The target is reactive intermediate/imine deaminase from Micrococcaceae.

Target sequence: MRRLNAVSGVAAPRGAASPAVVANGFVFASGQVPLAVDTNEPPADFADQVRLVLSNLSATLEAAGSSLKHAVKITTFLTDPRLAEYNEVYAEVFGDELPARTTVMVAGGEFAIEVQCIAAVPGPDHTGGIRRIANAPGMAPVLGPYSQAVVANGFVFTSGQIPARSSMADQPEDFGGKVRQTLDNLESVLIEAGSGLDRVTKVTTYLTDPDQLDEYNGIYADFFGSCLPARTSCCVDIWDIALEIECIAVVAPEHGPEEPSRSGRTRDEVAGS

Starting minibinder sequence: SEYEEIFEELLKALREKQEEDGKISVEEAKKILEDFKDKFSDSEMKYNEKALEEHQDEDGFIEVEAILYIMFLR

In silico complex, binder last:
């Protein structure tokens, strides 16, 4: 385990935090805020704040032996829903190497934006590279600059899943149906990434109505059965989305070179591999 | 909040013009967005219009729900 004390060209973290911690082939970066090292103030323009936050993140990851192209999970906290400006800069910075991402609104933050990152550290102690799962078969299109999941160093990191079936308008009408569809989507992404619900280590759930927690818990328990992950659930502003579920999972050690999504494969056809 | 009010007003305007399948032409969606230009920055308007064009179907239509995801949720 290695703790960074400072990053050249980046303002020190506010409060009692290391800029990043490196352990087990990952970089765990402190939240990046839009502070310039020379002024200790954010730029006036929000797009410039986004650029500075992502530049601070890049410098932090480089100092930790990683890079933006090795980022596996981004979590973004906004106090203001300037998502289009954020996405414009974000897409320029990440290009085609898109992390899994979750973006939530938070009340009363000191800064308009804060960005948290987990990145993979490439090195001799790890096999293979980063694998990015753009989407899973049959799921609604991805409309923002993110991957549905990223696989690195034996772990799967997912984006937040929503209750859409094959398109954004195609959603169950009732909350229980929305929960089931969201968990089905999470499972589909996990399978595409070489994992499954029985390999989930941590679930984070975002709700908009705390009165629906009991119904959520009942359906959730049935879905995971005896393989309950560690879980955090909280209420946030995700507007016209009833819930969003993300997770961290372990890749299956024996999920070998089976050809995924083969049409027409049955038990009678298994012998042909 | 001010953005929640903009979201609700925009959603209402889009749904008033949507077809039965929940889709709207990108041309009509852009006209509606123009009525809201004082609520968004020039950069936001440029991004939103580009994203509408990128996600339109072969007939030039897009789901109203996809517009909301592009602009506010994703």
């Amino acid at each position: 385990m290695r703790r960074l004390n400072a990053v050249s060209g980046v303002a020190a973290p506010r409060g009692a935090a290391s800029p990043a911690v490196v352990a087990n082939g990952f970089v765990f970066a402190s939240g990046q805020v839009p502070l310039a090292v020379d002024t200790n103030e954010p730029p006036a323009d929000f797009a410039d704040q986004v650029r500075l936050v992502l530049s601070n993140l890049s410098a932090t990851l480089e100092a930790a032996g990683s890079s933006l192209k090795h980022a596996v999970k981004i979590t973004t906290f906004l106090t203001d829903p300037r998502l289009a400006e954020y996405n414009e800069v974000y897409a320029e910075v990440f290009g085609d190497e898109l992390p899994a991402r979750t973006t939530v609104m938070v009340a009363g933050g000191e800064f308009a934006i804060e960005v948290q990152c987990i990145a993979a550290v490439p090195g001799p102690d790890h096999t293979g590279g980063i694998r990015r799962i753009a989407n899973a078969p049959g799921m609604a299109p991805v409309l923002g600059p993110y991957s549905q999941a990223v696989v690195a160093n034996g772990f799967v990191f997912t984006s937040g899943q929503i209750p859409a079936r094959s398109s954004m308008a195609d959603q169950p009408e009732d909350f229980g149906g929305k929960v089931r569809q969201t968990l089905d989507n999470l499972e589909s992404v996990l399978i595409e990434a070489g994992s499954g619900l029985d390999r989930v280590t941590k679930v984070t759930t975002y709700l908009t109505d705390p009165d629906q927690l009991d119904e959520y818990n009942g359906i959730y328990a049935d879905f995971f059965g005896s393989c309950l992950p560690a879980r955090t659930s909280c209420c946030v502003d995700i507007w016209d989305i009833a819930l969003e579920i993300e997770c961290i999972a372990v890749v299956a050690p024996e999920h070998g070179p089976e050809e995924p999504s083969r049409s027409g494969r049955t038990r009678d056809e298994v012998a042909g591999s | 909040s001010e953005y929640e009010e903009i979201f609700e007003e925009l959603l209402k305007a889009l749904r008033e013009k949507q077809e039965e399948d929940g889709k709207i032409s990108v041309e009509e969606a852009k006209k509606i967005l123009e009525d809201f230009k004082d609520k968004f920055s020039d950069s936001e308007m440029k991004y939103n219009e580009k994203a509408l064009e990128e996600h339109q179907d072969e007939d030039g239509f897009i789901e109203v729900e996809a517009i909301l995801y592009i602009m506010f949720l994703r």

All structures and binding outcomes described here are computed predictions, not measurements.

Trial 1 puts lysine in place of Glu44 in the binder's third helix, and the variant ranks far lower than the starting design. Glu44 lies against target Ala84 and Glu85, so a positive charge might seem a better match, yet the variant cannot be placed reliably on the target. The contacts do not explain the loss.

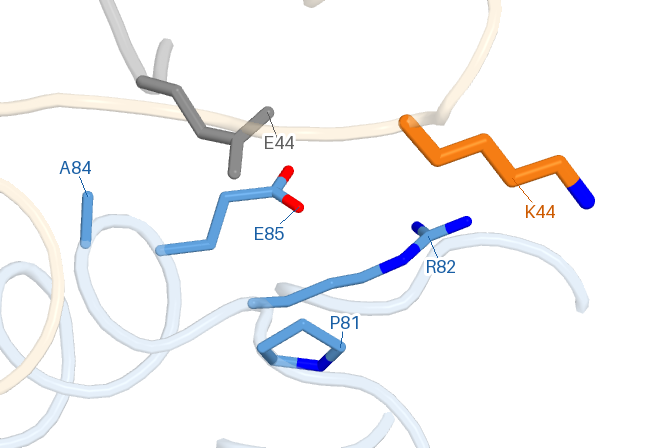
Lysine (orange) in place of binder Glu44 (gray), overlaid on the earlier pose, with target Ala84 and Glu85 (blue). Dashes in these pictures mark polar contacts in a single prediction; the text follows the consensus of the predictions, so the two can differ.

In trial 2, arginine in place of Glu4 in the first helix is predicted to bind far more tightly. The glutamate sits near the like charge of target Asp237, whereas arginine rests against target Trp239 and forms a salt bridge with Asp240. Exchanging repulsion for attraction at this acidic loop probably explains the gain. This variant becomes the parent sequence.

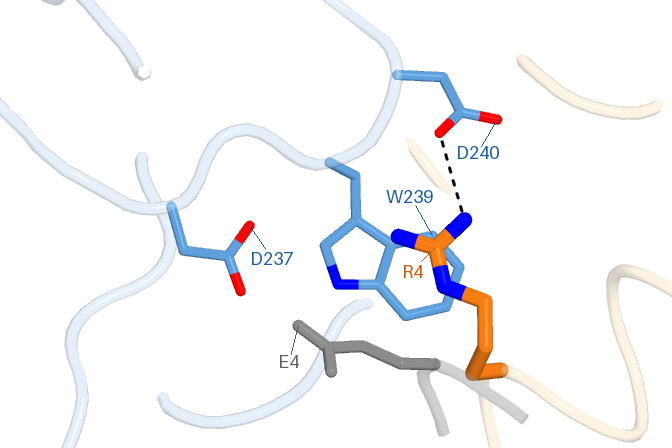
Arginine in place of binder Glu4, with target Asp237, Trp239 and Asp240.

Trial 3, tryptophan in place of Arg74 at the binder's C-terminus, underperforms the parent sequence in silico. Backbone hydrogen bonds to target Asn87 and Arg101 persist, but the salt bridge to target Glu244 and hydrogen bonds to Tyr146 and the Gly160 backbone disappear. The ring's contact with Tyr146 and Glu244 apparently compensates poorly in this polar site.

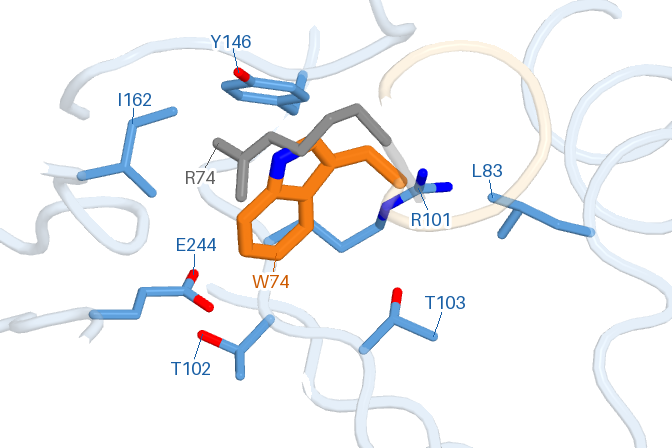
Tryptophan in place of binder Arg74, with target Arg101, Tyr146 and Glu244.

With tyrosine in place of Glu44, trial 4 ranks lower. Tyrosine still touches target Ala84 and Glu85 and removes the like-charge pairing. Elsewhere, however, binder Tyr3 loses contact with target Trp239, and binder Arg4 loses its salt bridge, so the cost may be indirect.

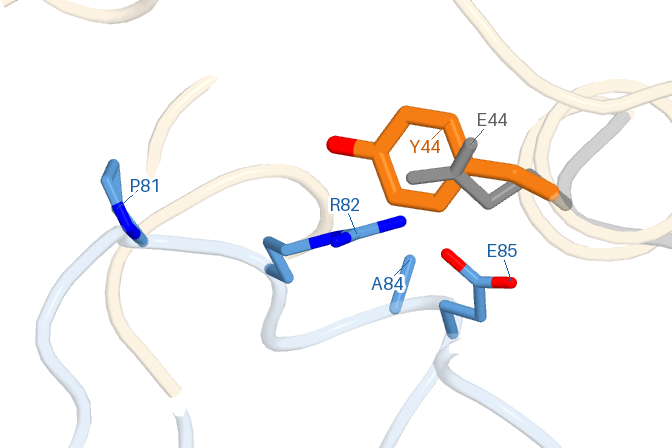
Tyrosine in place of binder Glu44, with target Ala84 and Glu85.

Trial 5 places methionine at both Tyr47 in the third helix and Leu73 in the fourth, and is predicted to bind more weakly. Met73 keeps leucine's contacts with target Trp239 and Ile241, while Met47 retains target Ala84 and Glu88 but loses Asn87. The broad tyrosine ring may cover that helix better, although neither substitution is isolated.

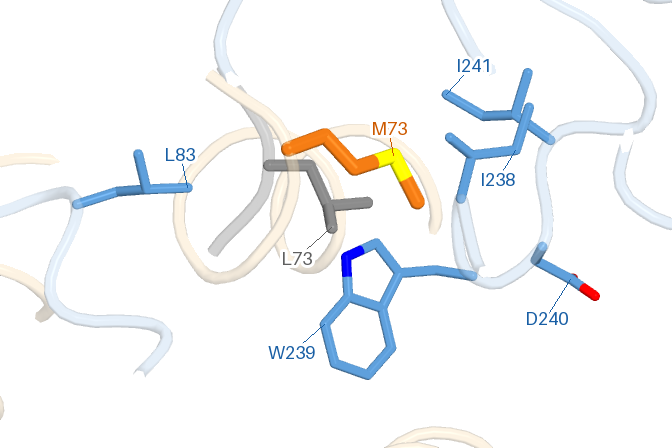
Methionine in place of binder Leu73, with target Trp239 and Ile241.

Tryptophan in place of Ala66, in trial 6, is predicted to be severely damaging. This fourth-helix alanine only grazes target Leu143 and Met168, and the variant yields no dependable model of the complex. There is probably too little room for so large a ring.

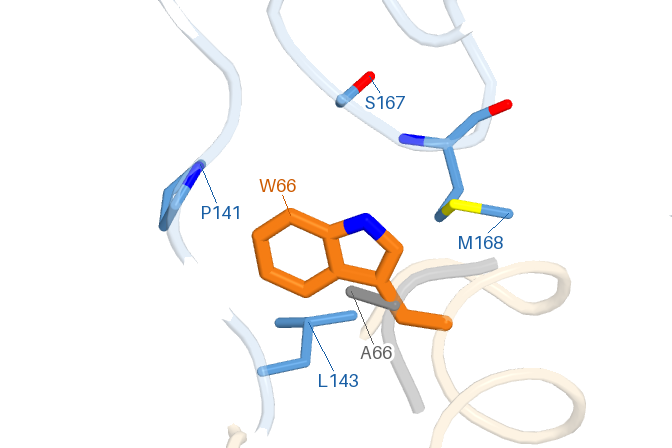
Tryptophan in place of binder Ala66, with target Leu143 and Met168.

Trial 7 combines serine in place of His55, in the third helix, with tyrosine in place of Arg74, and ranks far lower. Serine gives up histidine's contact with target Leu143. Tyr74 touches target Tyr146 and hydrogen-bonds to Glu244 but cannot form a salt bridge, and binder Arg4 loses its own bridge too. Either substitution, or both, could be responsible.

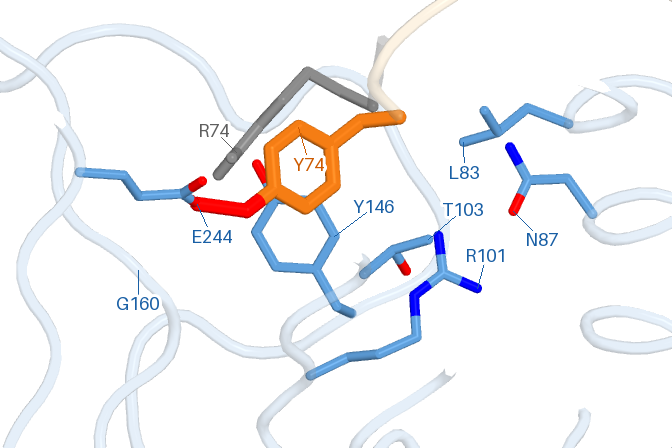
Tyrosine in place of binder Arg74, with target Tyr146, Gly160 and Glu244.

In trial 8, valine in place of Arg4 together with tryptophan in place of Ala66 greatly underperforms in silico. No credible binding arrangement emerges. Valine cannot pair with target Asp240 as arginine does, but Trp66 alone already causes a large drop, leaving valine's effect unknown.

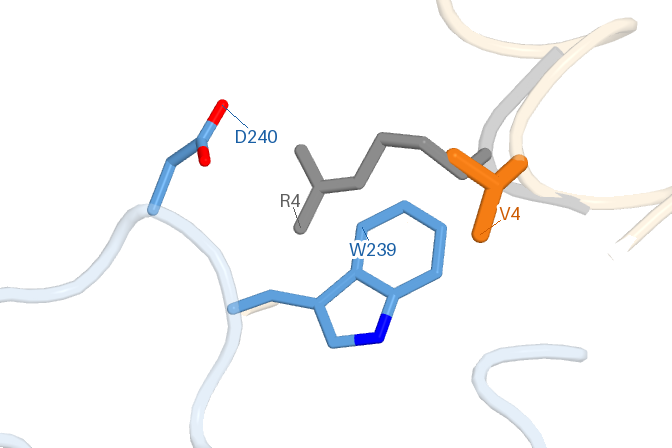
Valine in place of binder Arg4, overlaid on the earlier pose, with target Trp239 and Asp240.

Trial 9 introduces tyrosine in place of Arg4 and valine in place of Glu63, and is predicted to bind far more weakly. Its position on the target is uncertain. In the parent sequence, Glu63 on the second strand hydrogen-bonds to target Ser167 and the backbone of Met168 and Ala169. A valine side chain cannot make such bonds, and tyrosine lacks arginine's charge, so both may contribute.

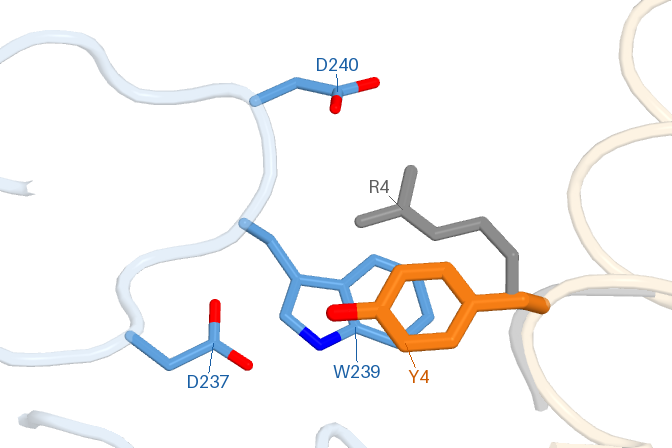
Tyrosine in place of binder Arg4, overlaid on the earlier pose, with target Asp237, Trp239 and Asp240.

Methionine in place of Tyr3 and threonine in place of Ser41, in trial 10, are predicted to be tolerated, ranking about level with the parent sequence. Met3 keeps target Pro81 and Trp239 but loses Asp80 and Arg82, suggesting that those two contacts are dispensable. Binder loop residue 41 only skims target Glu85 in either form. Neither substitution is carried forward.

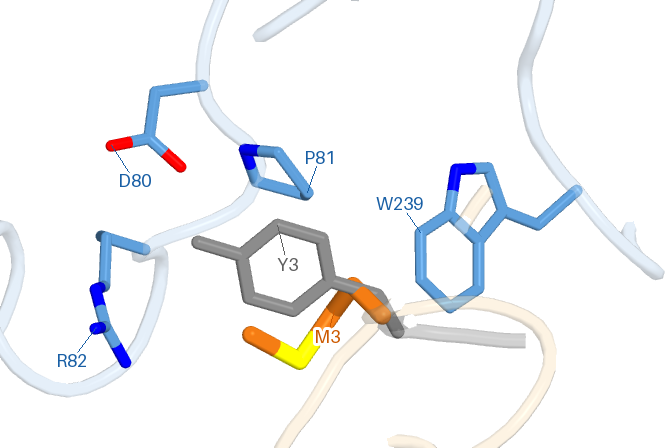
Methionine in place of binder Tyr3, with target Asp80, Pro81, Arg82 and Trp239.

Trial 11, tryptophan in place of Tyr69 in the fourth helix, ranks far lower. Tryptophan keeps the contacts with target Ile162, Met168 and Ile241 and adds Leu143. However, the hydrogen bond to target Gln171 disappears, as does that between binder Arg74 and target Tyr146. The larger ring may fit poorly, though the contacts do not clearly account for so large a drop.

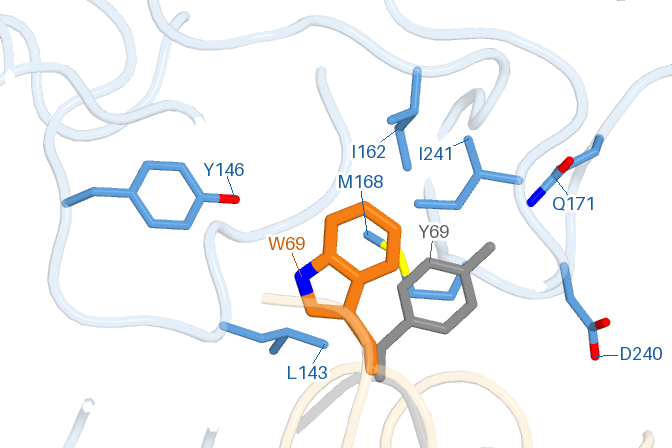
Tryptophan in place of binder Tyr69, with target Leu143, Ile162, Met168, Gln171 and Ile241.

Trial 12 pairs tyrosine in place of Phe7, in the first helix, with glutamine in place of Arg74, and outperforms the parent sequence in silico. Tyr7 preserves the ring's contacts with target Trp239 and Asp240 and adds a hydrogen bond to Asp240. Gln74 trades arginine's interactions, including the salt bridge, for hydrogen bonds to the backbone of target Leu143 and Gly144, while its own backbone bonds to target Thr103. The gain cannot be assigned to either substitution alone, and both enter the parent sequence.

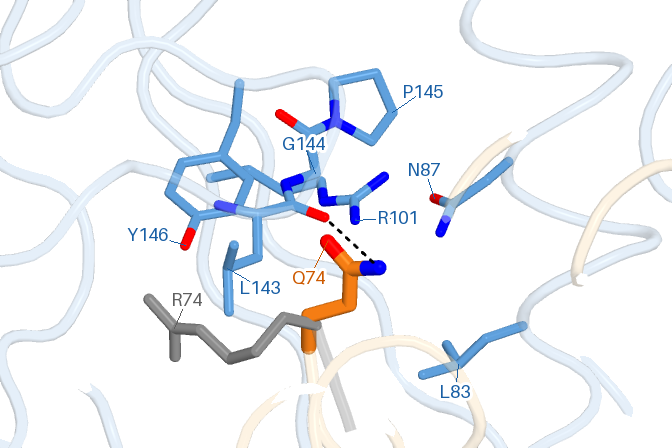
Glutamine in place of binder Arg74, with target Arg101, Leu143, Gly144 and Tyr146.

In trial 13, glutamine in place of Tyr47 is predicted to be damaging. Like methionine earlier, glutamine reaches target Ala84 and Glu88 but not Asn87. Hydrogen bonds gained elsewhere do not rescue it, which supports the inference that this helical surface suits a broad ring.

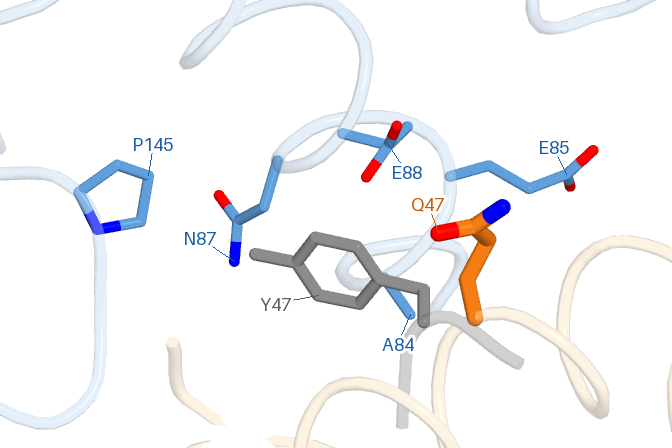
Glutamine in place of binder Tyr47, with target Ala84, Asn87 and Glu88.

Lysine in place of Leu11, in trial 14, is predicted to be advantageous. This first-helix leucine has no consistent contact with the target, whereas lysine forms a salt bridge with target Asp240. Further positive charge facing the acidic loop is the likely benefit, and Lys11 joins the parent sequence.

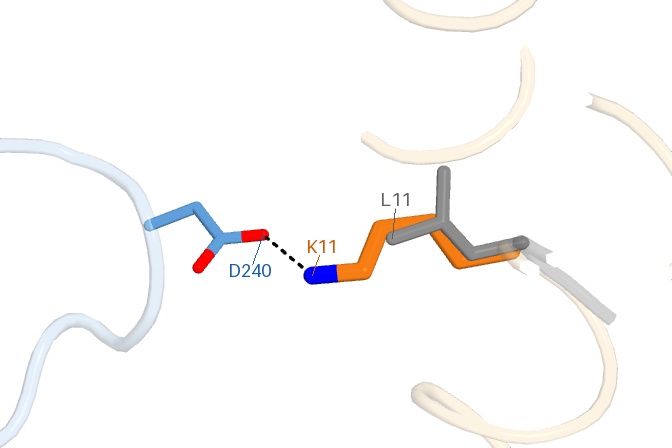
Lysine in place of binder Leu11, with target Asp240.

Trial 15 puts methionine in place of Tyr7 and ranks far lower. Methionine still touches target Trp239 but loses both the close contact and the hydrogen bond with Asp240. The ring, its hydroxyl or both appear important, and Tyr7 is retained.

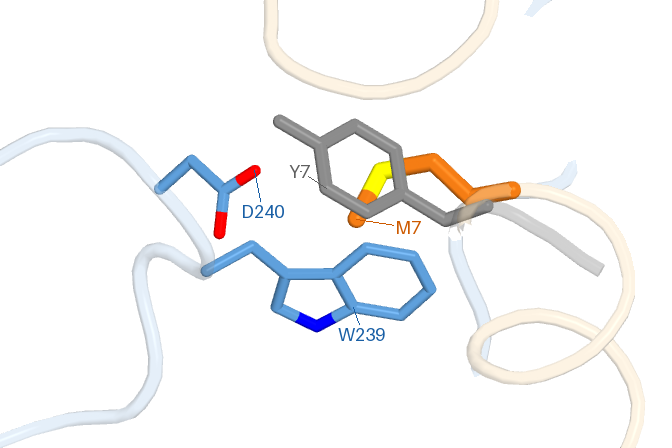
Methionine in place of binder Tyr7, with target Trp239 and Asp240.

The best design overall comes from trial 14 and carries Arg4, Tyr7, Lys11 and Gln74. It ranks far higher than the starting design, and its interface is predicted with confidence.

Final sequence: SEYREIYEELKKALREKQEEDGKISVEEAKKILEDFKDKFSDSEMKYNEKALEEHQDEDGFIEVEAILYIMFLQ

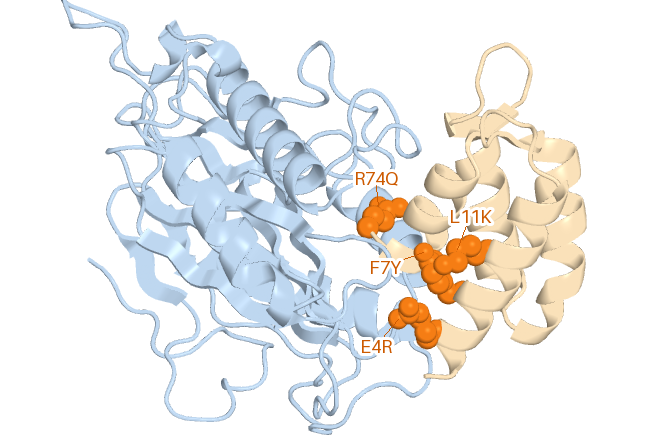
The final complex, with the target pale blue, the binder pale orange and the side chains that differ from the start as orange spheres.

The predictions favor a first helix that presents positive charge and an aromatic ring to the target's acidic loop. In the final model, binder Arg4 pairs with target Asp237, binder Lys11 pairs with target Asp240, and binder Tyr7 engages target Trp239 and Asp240. On the binder's fourth helix, a small Ala66 and the larger Tyr69, Ile70, Phe72 and Leu73 cover the hydrophobic surface of target Leu143, Ile162, Met168, Trp239 and Ile241. Binder Glu44 and Tyr47 are preferred against the target helix around Ala84. A flexible polar residue at binder position 74 also appears suitable, as do His55 and Glu63, though the evidence for those two comes only from paired substitutions.

The predictions disfavor glutamate at binder position 4, tryptophan at 66 or 69, bulky aromatics at 74, and loss of the ring at 7 or 47. They also caution against removing every like-charge pairing, since both replacements for Glu44 rank lower.